# Reading a minibinder's interface with a DUF433 protein

The target is a bacterial DUF433 domain-containing protein, or possibly one domain of it: MHNNKILYNGLKIERTDHPHIVRVSGVGGGEPIIMGTRIMVRTIIEQYQMGSSVEEILWDYPNLTSAQVHDALSYYHDHKAEMDAILAQATYEYWQPVILQLGTHHAKTVSQ

The starting design is a 75-residue helical minibinder: MSEEYKELSELARKELTDEESIKKFIEEARNAKGFRIILGAIYILEAVLENVDSNSELAKEIREAIEELKEKLSQ

Predicted starting complex, target first:
């Protein structure tokens, strides 16, 4: 039984142009998610881009349907600029602490 | 270069400015997993390469790491 009111703590569901893809403020930072879940579209895209098939993704996420996974992939292609920006920000958040840690022995640059 | 990675490239140029930090980053990049993580590492190394003497052994090491990472993305 789906009860999106409980799943999303009563937060407003914002529909997209894709029937299985929504935004809920406060869920995944407001990123696109699969309706009825808290699974972000970017999570599906990352696994697919790593070489996982749709079948393998469904094995890993048994509560999803094939339609939901394909809709997430389709959403990516229809909203490529938005999703590429989301993915790039996640990449920045991964590398930023590594870069800063490796740079800690350098000098405080004199600003002009 | 992709506009979405501009901030990462700028951070890399600012912070990875000496041979030791760059070589340590190459080691991190070689161990990285994930398509977008590896792609980000390529952008970082390309940005760092701009500030390294193109004839140096360090520049050669950076270019080799970039090629290695690009091959991982094409498999």
């Amino acid at each position: 039984m789906h009860n999106n009111k409980i799943l999303y703590n009563g937060l407003k569901i914002e529909r997209t142009d894709h029937p299985h893809i929504v935004r809920v403020s406060g869920v995944g930072g407001g990123e696109p998610i699969i309706m009825g879940t808290r699974i972000m579209v970017r999570t599906i895209i990352e696994q697919y881009q790593m070489g996982s098939s749709v079948e393998e993704i469904l094995w890993d996420y048994p509560n999803l349907t094939s339609a939901q996974v394909h809709d997430a992939l389709s959403y990516y292609h229809d909203h490529k600029a938005e999703m590429d920006a989301i993915l790039a920000q996640a990449t920045y958040e991964y590398w930023q602490p590594v870069i800063l840690q490796l740079g800690t022995h350098h000098a405080k640059t004199v600003s002009q | 270069m992709s506009e979405e990675y501009k901030e990462l490239s700028e951070l890399a140029r600012k912070e990875l400015t000496d041979e030791e930090s760059i070589k340590k980053f190459i080691e991190e990049a070689r161990n990285a997993k994930g398509f977008r993580i590896i792609l980000g590492a390529i952008y970082i190394l390309e940005a760092v390469l701009e500030n390294v003497d193109s004839n140096s052994e360090l520049a050669k090491e950076i270019r080799e790491a970039i090629e290695e990472l690009k091959e991982k993305l094409s498999q």

The site is mostly helical. It runs along the target from Asp84 to His106, past Tyr92, Trp95, Ile99 and Leu102, and includes a neighbouring patch around Glu46, Gln49 and Met50. All structures and binding effects here are model predictions, and experiments might show something different.

Every mutation is in the binder. Each variant is built on and compared with the parent sequence, the best design up to that point.

## The edges of the site

Is Leu16Lys/Glu20Gln/Glu28Ser predicted to gain or lose affinity for the target?

It loses a great deal. Leu16, in a binder loop, rests against target Ile99 and Leu102, whereas lysine only grazes Leu102. Serine is too short to keep Glu28's hold on target Trp95 and Val98, and position 20 has no lasting contact either way. Thinner cover over this hydrophobic surface is a likely cause.

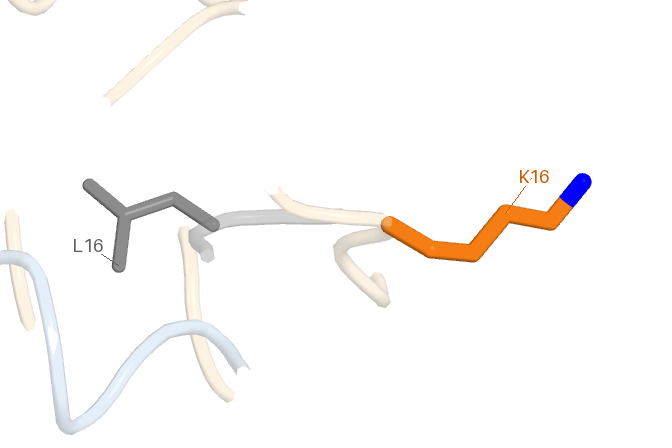
Leu16Lys, with the old binder overlaid on the new pose, the old side chain gray and the new orange; target residues, blue in close-ups, are too distant to be drawn. The close-ups each come from a single predicted structure, whose polar contacts are dashed; the text follows the consensus of the predictions, so the two can differ.

Is Glu15Thr/Gly40Asp deleterious to predicted binding?

Yes, it is. Thr15, in helix 1, keeps target Ile99 but trades Leu100 for Gly103. Asp40, in helix 3, hydrogen-bonds to target Thr91, which glycine only skims, along with Trp95. The new bond may not repay the cost of tucking a charge into the interface.

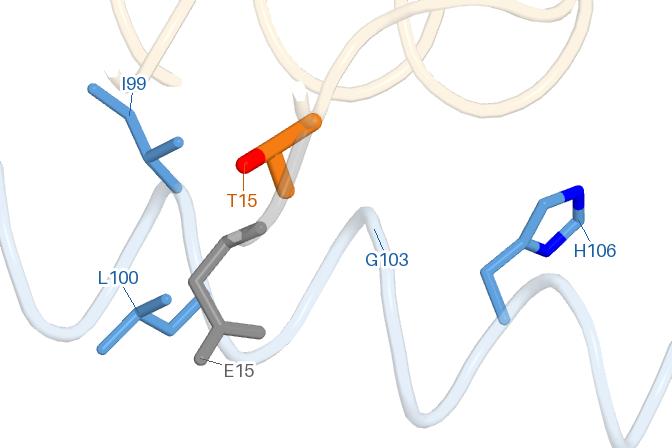
Glu15Thr with target Ile99, Leu100, Gly103 and His106.

What is the predicted effect of Asp18Leu/Arg36Gln on binding?

Strongly negative. Leucine cannot make the hydrogen bond from loop residue Asp18 to target His105. In helix 3, Gln36 keeps target Leu87 but gives up arginine's hydrogen bonds to Gln49 and Tyr76 and its salt bridge to Asp84. The binder also shifts, and this variant alone cannot apportion the blame.

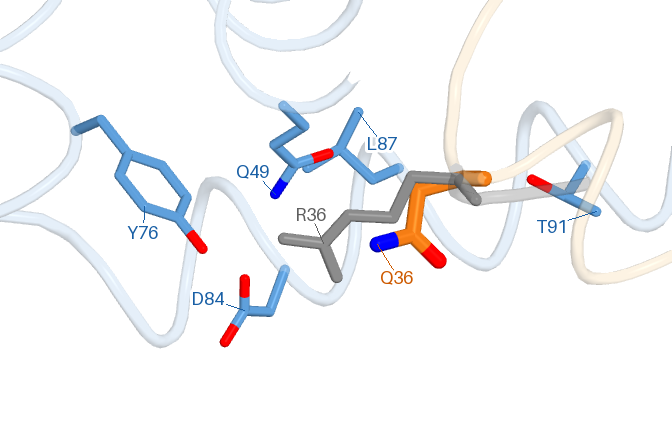
Arg36Gln with target Gln49, Tyr76, Asp84, Leu87 and Thr91.

Does modelled affinity rise or fall with Glu4Asp/Leu11Lys/Lys24Tyr?

Neither; it is roughly conserved. In helix 1, Asp4 still sets a negative charge near target Asp84, and Lys11 keeps Gln96 while letting go of Tyr92 and Ile99. In helix 2, Tyr24 meets target Leu102 as lysine does. Position 11 seems not to need a hydrophobic residue.

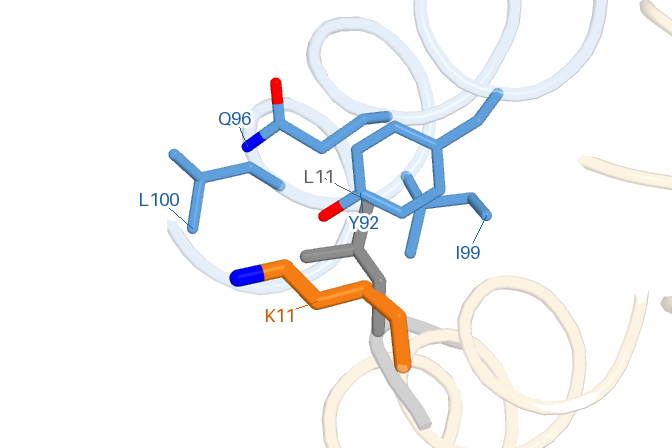
Leu11Lys with target Tyr92, Gln96, Ile99 and Leu100.

## Helix 3 and the surface around Trp95

Is Ile37Asn/Ala41Asp/Ile44Arg expected to harm binding?

Yes, severely, and the model can no longer place the binder reliably. In the parent sequence, all three positions lie against target Trp95, with Ile37 also reaching Tyr94 and Ile44 reaching Ile99. Polar and charged groups probably pay heavily for shedding water against this largely nonpolar surface.

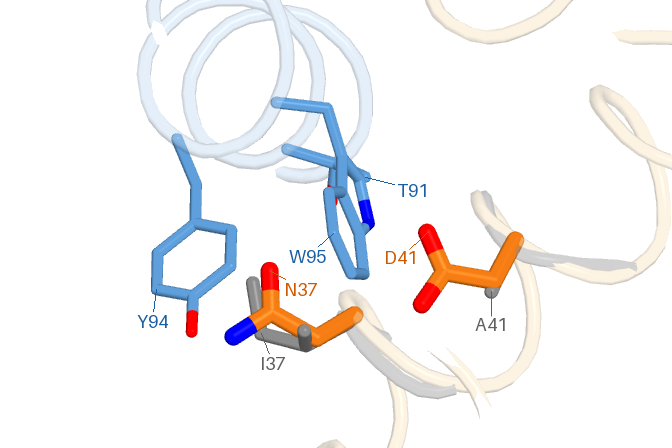
Ile37Asn and Ala41Asp, overlaid on the parent's pose, with target Thr91, Tyr94 and Trp95.

How does Glu15Ala/Gly34Pro affect predicted binding?

Very negatively, leaving the binding mode uncertain. Alanine lacks the reach that lets Glu15 lie across target Ile99 and Leu100. Gly34, in the loop before helix 3, only brushes target Met50, but proline there could force the backbone into an unsuitable shape.

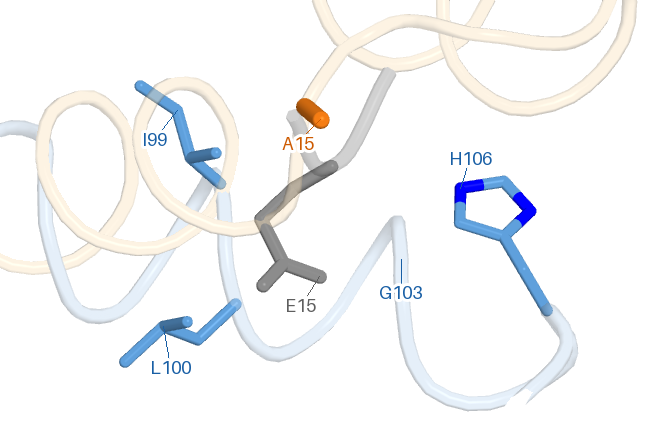
Glu15Ala, overlaid on the parent's pose, with target Ile99, Leu100, Gly103 and His106.

Should Tyr5Asn/Glu7Asp/Ile44Lys gain or lose affinity, according to the model?

It loses heavily, and no dependable complex emerges. The helix 1 mutations shorten side chains that meet target Ala88 and Thr91 (Tyr5) and Tyr92 (Glu7). Lys44 replaces a hydrophobic partner of target Trp95 and Ile99. A charge at position 44 again accompanies a large loss, which makes it a suspect.

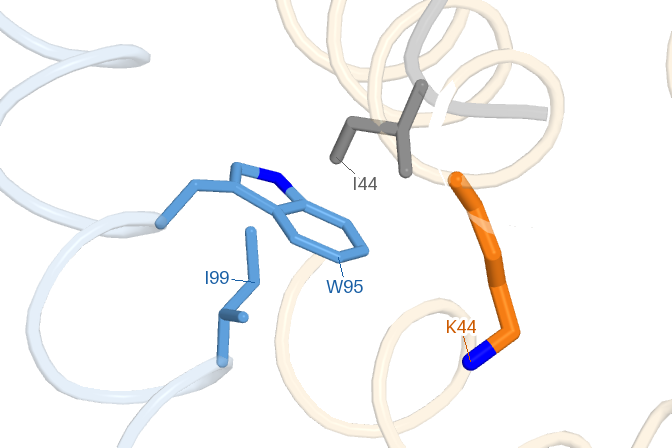
Ile44Lys with target Trp95 and Ile99.

## Helix 1 and its neighbours

Is Leu11Phe/Glu15Lys detrimental to modelled binding?

No, it is about neutral. Phe11 retains leucine's contacts with target Tyr92, Gln96 and Ile99 and adds Leu100. Lys15 spans target Ile99 and Leu100 just as glutamate does, suggesting that the side chain's carbon stem matters more than its charge.

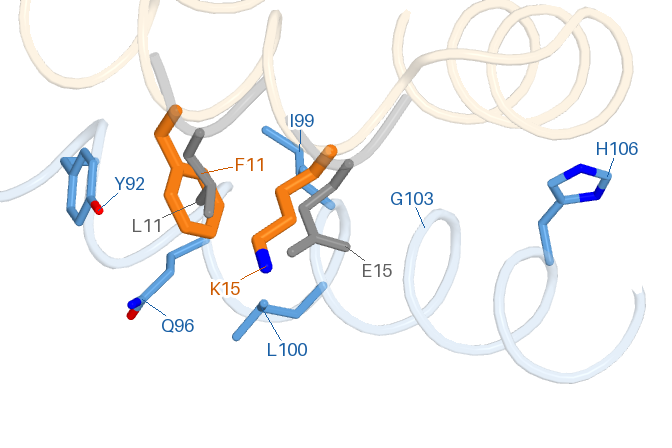
Leu11Phe and Glu15Lys with target Tyr92, Gln96, Ile99, Leu100, Gly103 and His106.

What is the computed effect of Leu16Ala/Ala29Glu on binding?

Negative. Ala16 keeps target Leu102 but loses Ile99, while Glu29, in helix 2, leans on target Trp95, which alanine scarcely reaches. The binder shifts, gaining backbone hydrogen bonds to target Leu102 and Gly103 as helix 1 loses contacts with Ala88 and Tyr92. Leucine's bulk may help hold the original alignment.

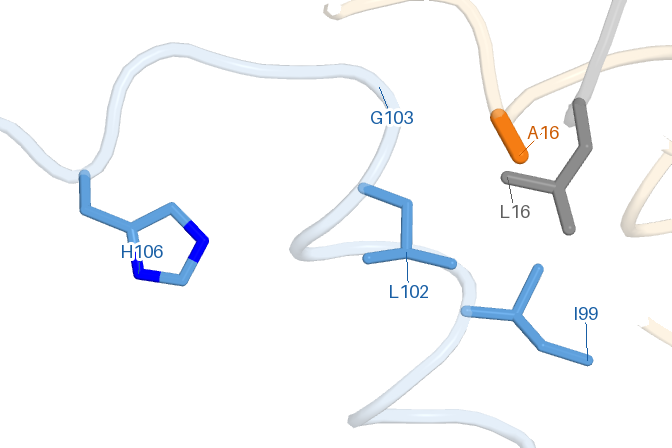
Leu16Ala with target Ile99, Leu102, Gly103 and His106.

Is Ser2Asn/Glu4Lys/Phe35Tyr predicted to gain or lose affinity?

It gains, and becomes the parent sequence. Glu4 sits near the like charge of target Asp84, whereas Lys4 lies along Ala88, Gln89 and Tyr92. Asn2 reaches target Ala88, where serine has no stable contact, and Tyr35 keeps phenylalanine's place on Gln49 and Met50. Relieved repulsion and a closer fit at the N-terminus are plausible reasons, though no mutation is tested alone.

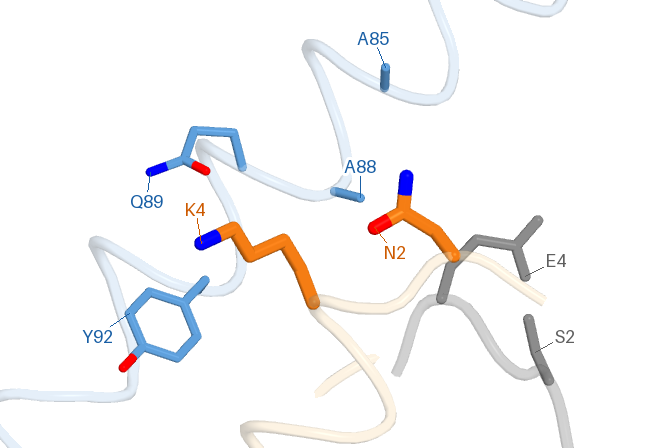
Glu4Lys and Ser2Asn, with the old binder overlaid on the new pose, beside target Ala85, Ala88, Gln89 and Tyr92.

Is Tyr5Glu/Ala29Ile deleterious in the model?

No, predicted binding hardly changes. Glu5 keeps target Ala88 and releases Thr91, while Ile29, like alanine, only skims target Trp95. The aromatic ring at position 5 appears dispensable.

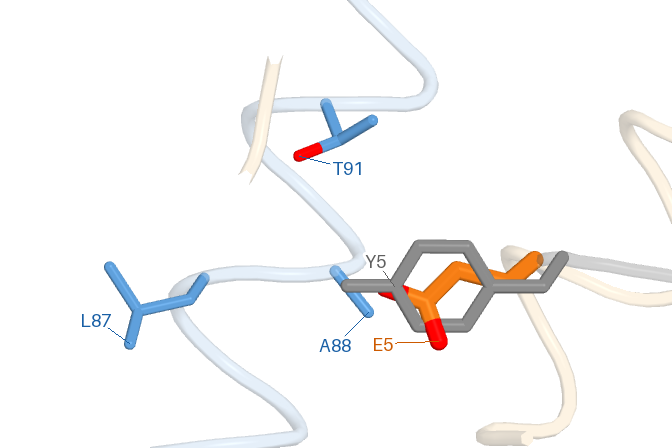
Tyr5Glu with target Leu87, Ala88 and Thr91.

What is the expected effect of Glu15Leu/Glu28Asp on binding?

Essentially neutral. Leu15 covers the same target residues as glutamate, Ile99 and Leu100, so several longer side chains seem to serve there. The shorter Asp28 loses target Val98 but stays on Trp95.

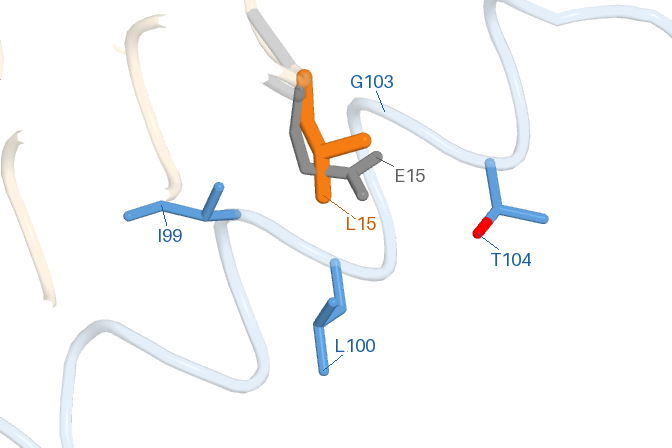
Glu15Leu with target Ile99, Leu100, Gly103 and Thr104.

Does Leu8Tyr/Ala12Val strengthen or weaken predicted binding?

It weakens it greatly. Leu8 fits among target Thr91, Tyr92 and Trp95. Tyrosine stays on Tyr92 and hydrogen-bonds to its backbone, but loses the other two. Val12 lacks even alanine's faint contact with target Ile99. The larger side chains probably keep helix 1 from seating well.

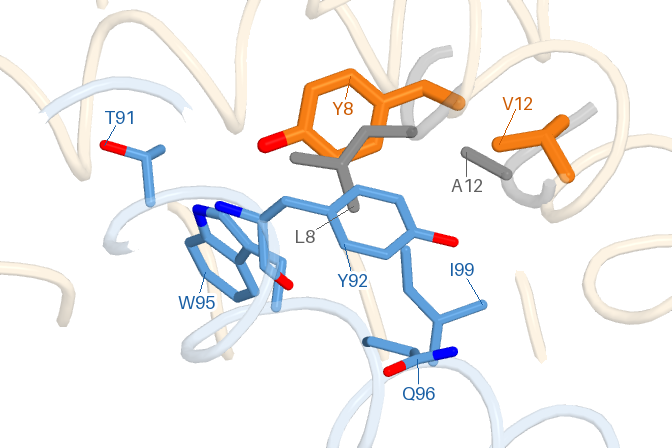
Leu8Tyr and Ala12Val with target Thr91, Tyr92, Trp95, Gln96 and Ile99.

## Helix 3 and the flanking contacts

Is Asn2Phe/Glu28Leu/Ala41Trp predicted to impair binding?

Yes, badly, with no trustworthy placement of the binder. In the parent sequence, Asn2 touches target Ala88, Glu28 meets Trp95 and Val98, and Ala41 sits directly against Trp95. All three replacements are more hydrophobic, but tryptophan may simply not fit in the space alanine occupies.

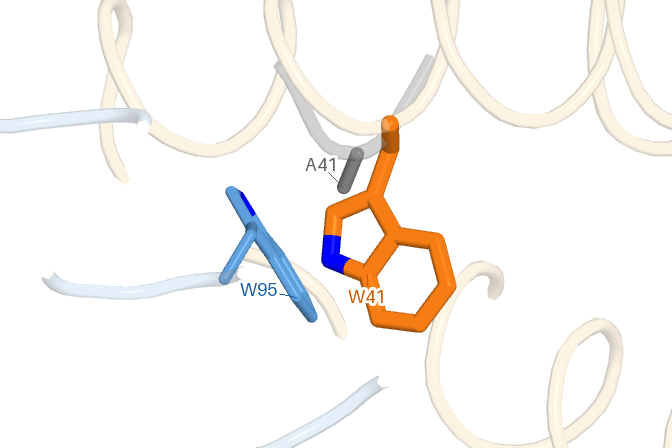
Ala41Trp with target Trp95.

What does Arg36Gln/Gly40Ala do to modelled binding?

Very little. Gln36 keeps the hydrogen bond to target Gln49 and the contact with Leu87, but loses the bonds to Tyr76, Asp84 and Thr91. Ala40, like glycine, just brushes target Thr91 and Trp95. The salt bridge thus looks optional, which points to Asp18Leu in the earlier Asp18Leu/Arg36Gln loss, although the parent sequences differ.

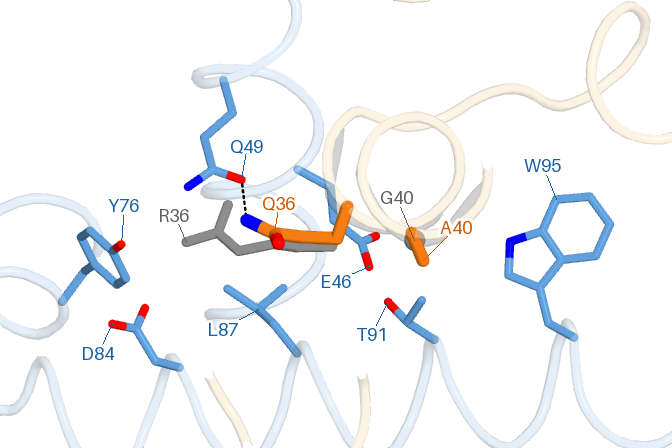
Arg36Gln and Gly40Ala with target Glu46, Gln49, Tyr76, Asp84, Leu87, Thr91 and Trp95.

Is affinity expected to rise or fall with Lys24Glu/Arg36Asn?

It rises, and both mutations are carried forward. Glu24 touches target Leu102 as lysine does. Asn36 preserves the hydrogen bond to target Gln49, the backbone hydrogen bond to Thr91 and the Leu87 contact, while dropping Tyr76 and Asp84. With nothing added, the contacts do not explain the gain.

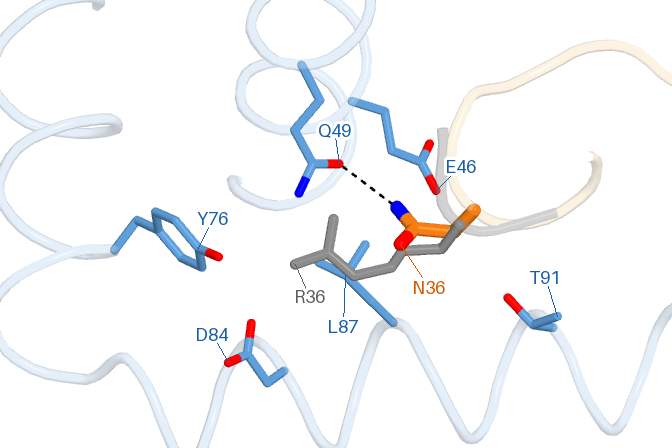
Arg36Asn with target Glu46, Gln49, Tyr76, Asp84, Leu87 and Thr91.

Is Gly34Lys/Ile37Val deleterious to computed binding?

No; it is advantageous, and this variant becomes the parent sequence. Where glycine only grazes target Met50, Lys34 forms a salt bridge with Glu46. Val37 gives up target Thr91 but keeps Tyr94 and Trp95, including the backbone hydrogen bond to Trp95. Binder Ile38 also comes to rest on Met50. The new charge pair may help, though the mutations are not separated.

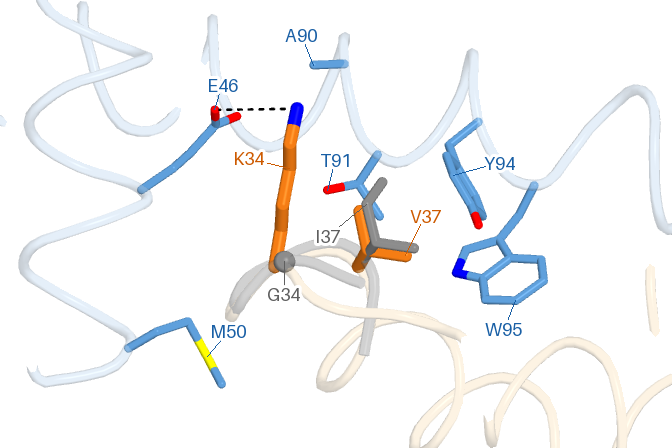
Ile37Val and Gly34Lys with target Glu46, Met50, Ala90, Thr91, Tyr94 and Trp95.

What is the predicted effect of Leu8Tyr/Leu16Gln/Glu28Arg on binding?

Strongly negative. Tyr8 touches target Tyr92 and Ile99 but again loses Thr91 and Trp95. Gln16 leaves target Ile99 and Leu102 and only skims His106. Arg28 keeps glutamate's contacts with target Trp95 and Val98, so the two lost leucines are the likelier cause.

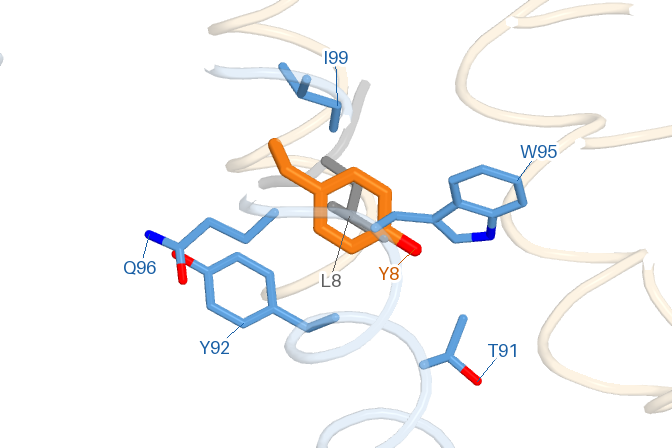
Leu8Tyr with target Thr91, Tyr92, Trp95, Gln96 and Ile99.

## The assembled interface

The best design overall carries Ser2Asn/Glu4Lys/Lys24Glu/Gly34Lys/Phe35Tyr/Arg36Asn/Ile37Val. It is predicted to bind far better than the starting design, and its interface is modelled with confidence.

Its sequence is: MNEKYKELSELARKELTDEESIKEFIEEARNAKKYNVILGAIYILEAVLENVDSNSELAKEIREAIEELKEKLSQ

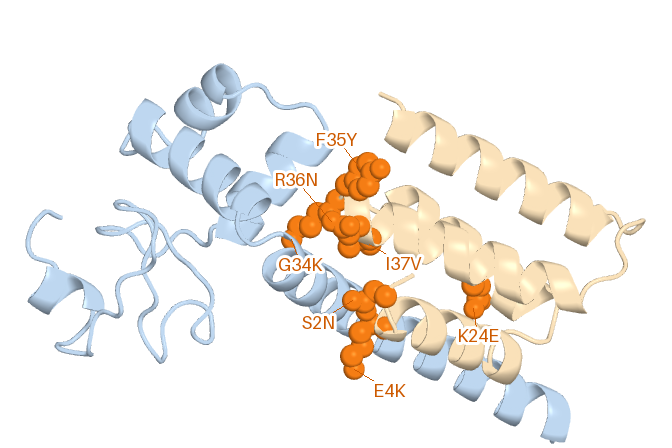
The whole final complex, with the target pale blue, the binder pale orange and the side chains that differ from the start as orange spheres.

## What this target wants from a binder

The predictions favor a close, nonpolar fit around target Trp95, Ile99 and Leu102. On the binder, that means leucine at 8 and 16, valine or isoleucine at 37, a small alanine at 41 and isoleucine at 44. Phe25, which is never varied, also lies on this surface.

Toward the edges, the predictions favor lysine at binder position 4, along target Gln89 and Tyr92, and lysine at 34, paired with target Glu46. They also favor an aromatic ring at 35 over target Met50 and an amide at 36 bonded to target Gln49. Binder positions 5, 11, 15 and 24 accept varied chemistry, though 15 appears to need some length.

The modelled results argue against charges at binder positions 40, 41 and 44, bulky rings at 8 and 41, proline at 34, and replacing Leu16 or Asp18. Because the mutations always come in groups, each of these preferences remains an inference.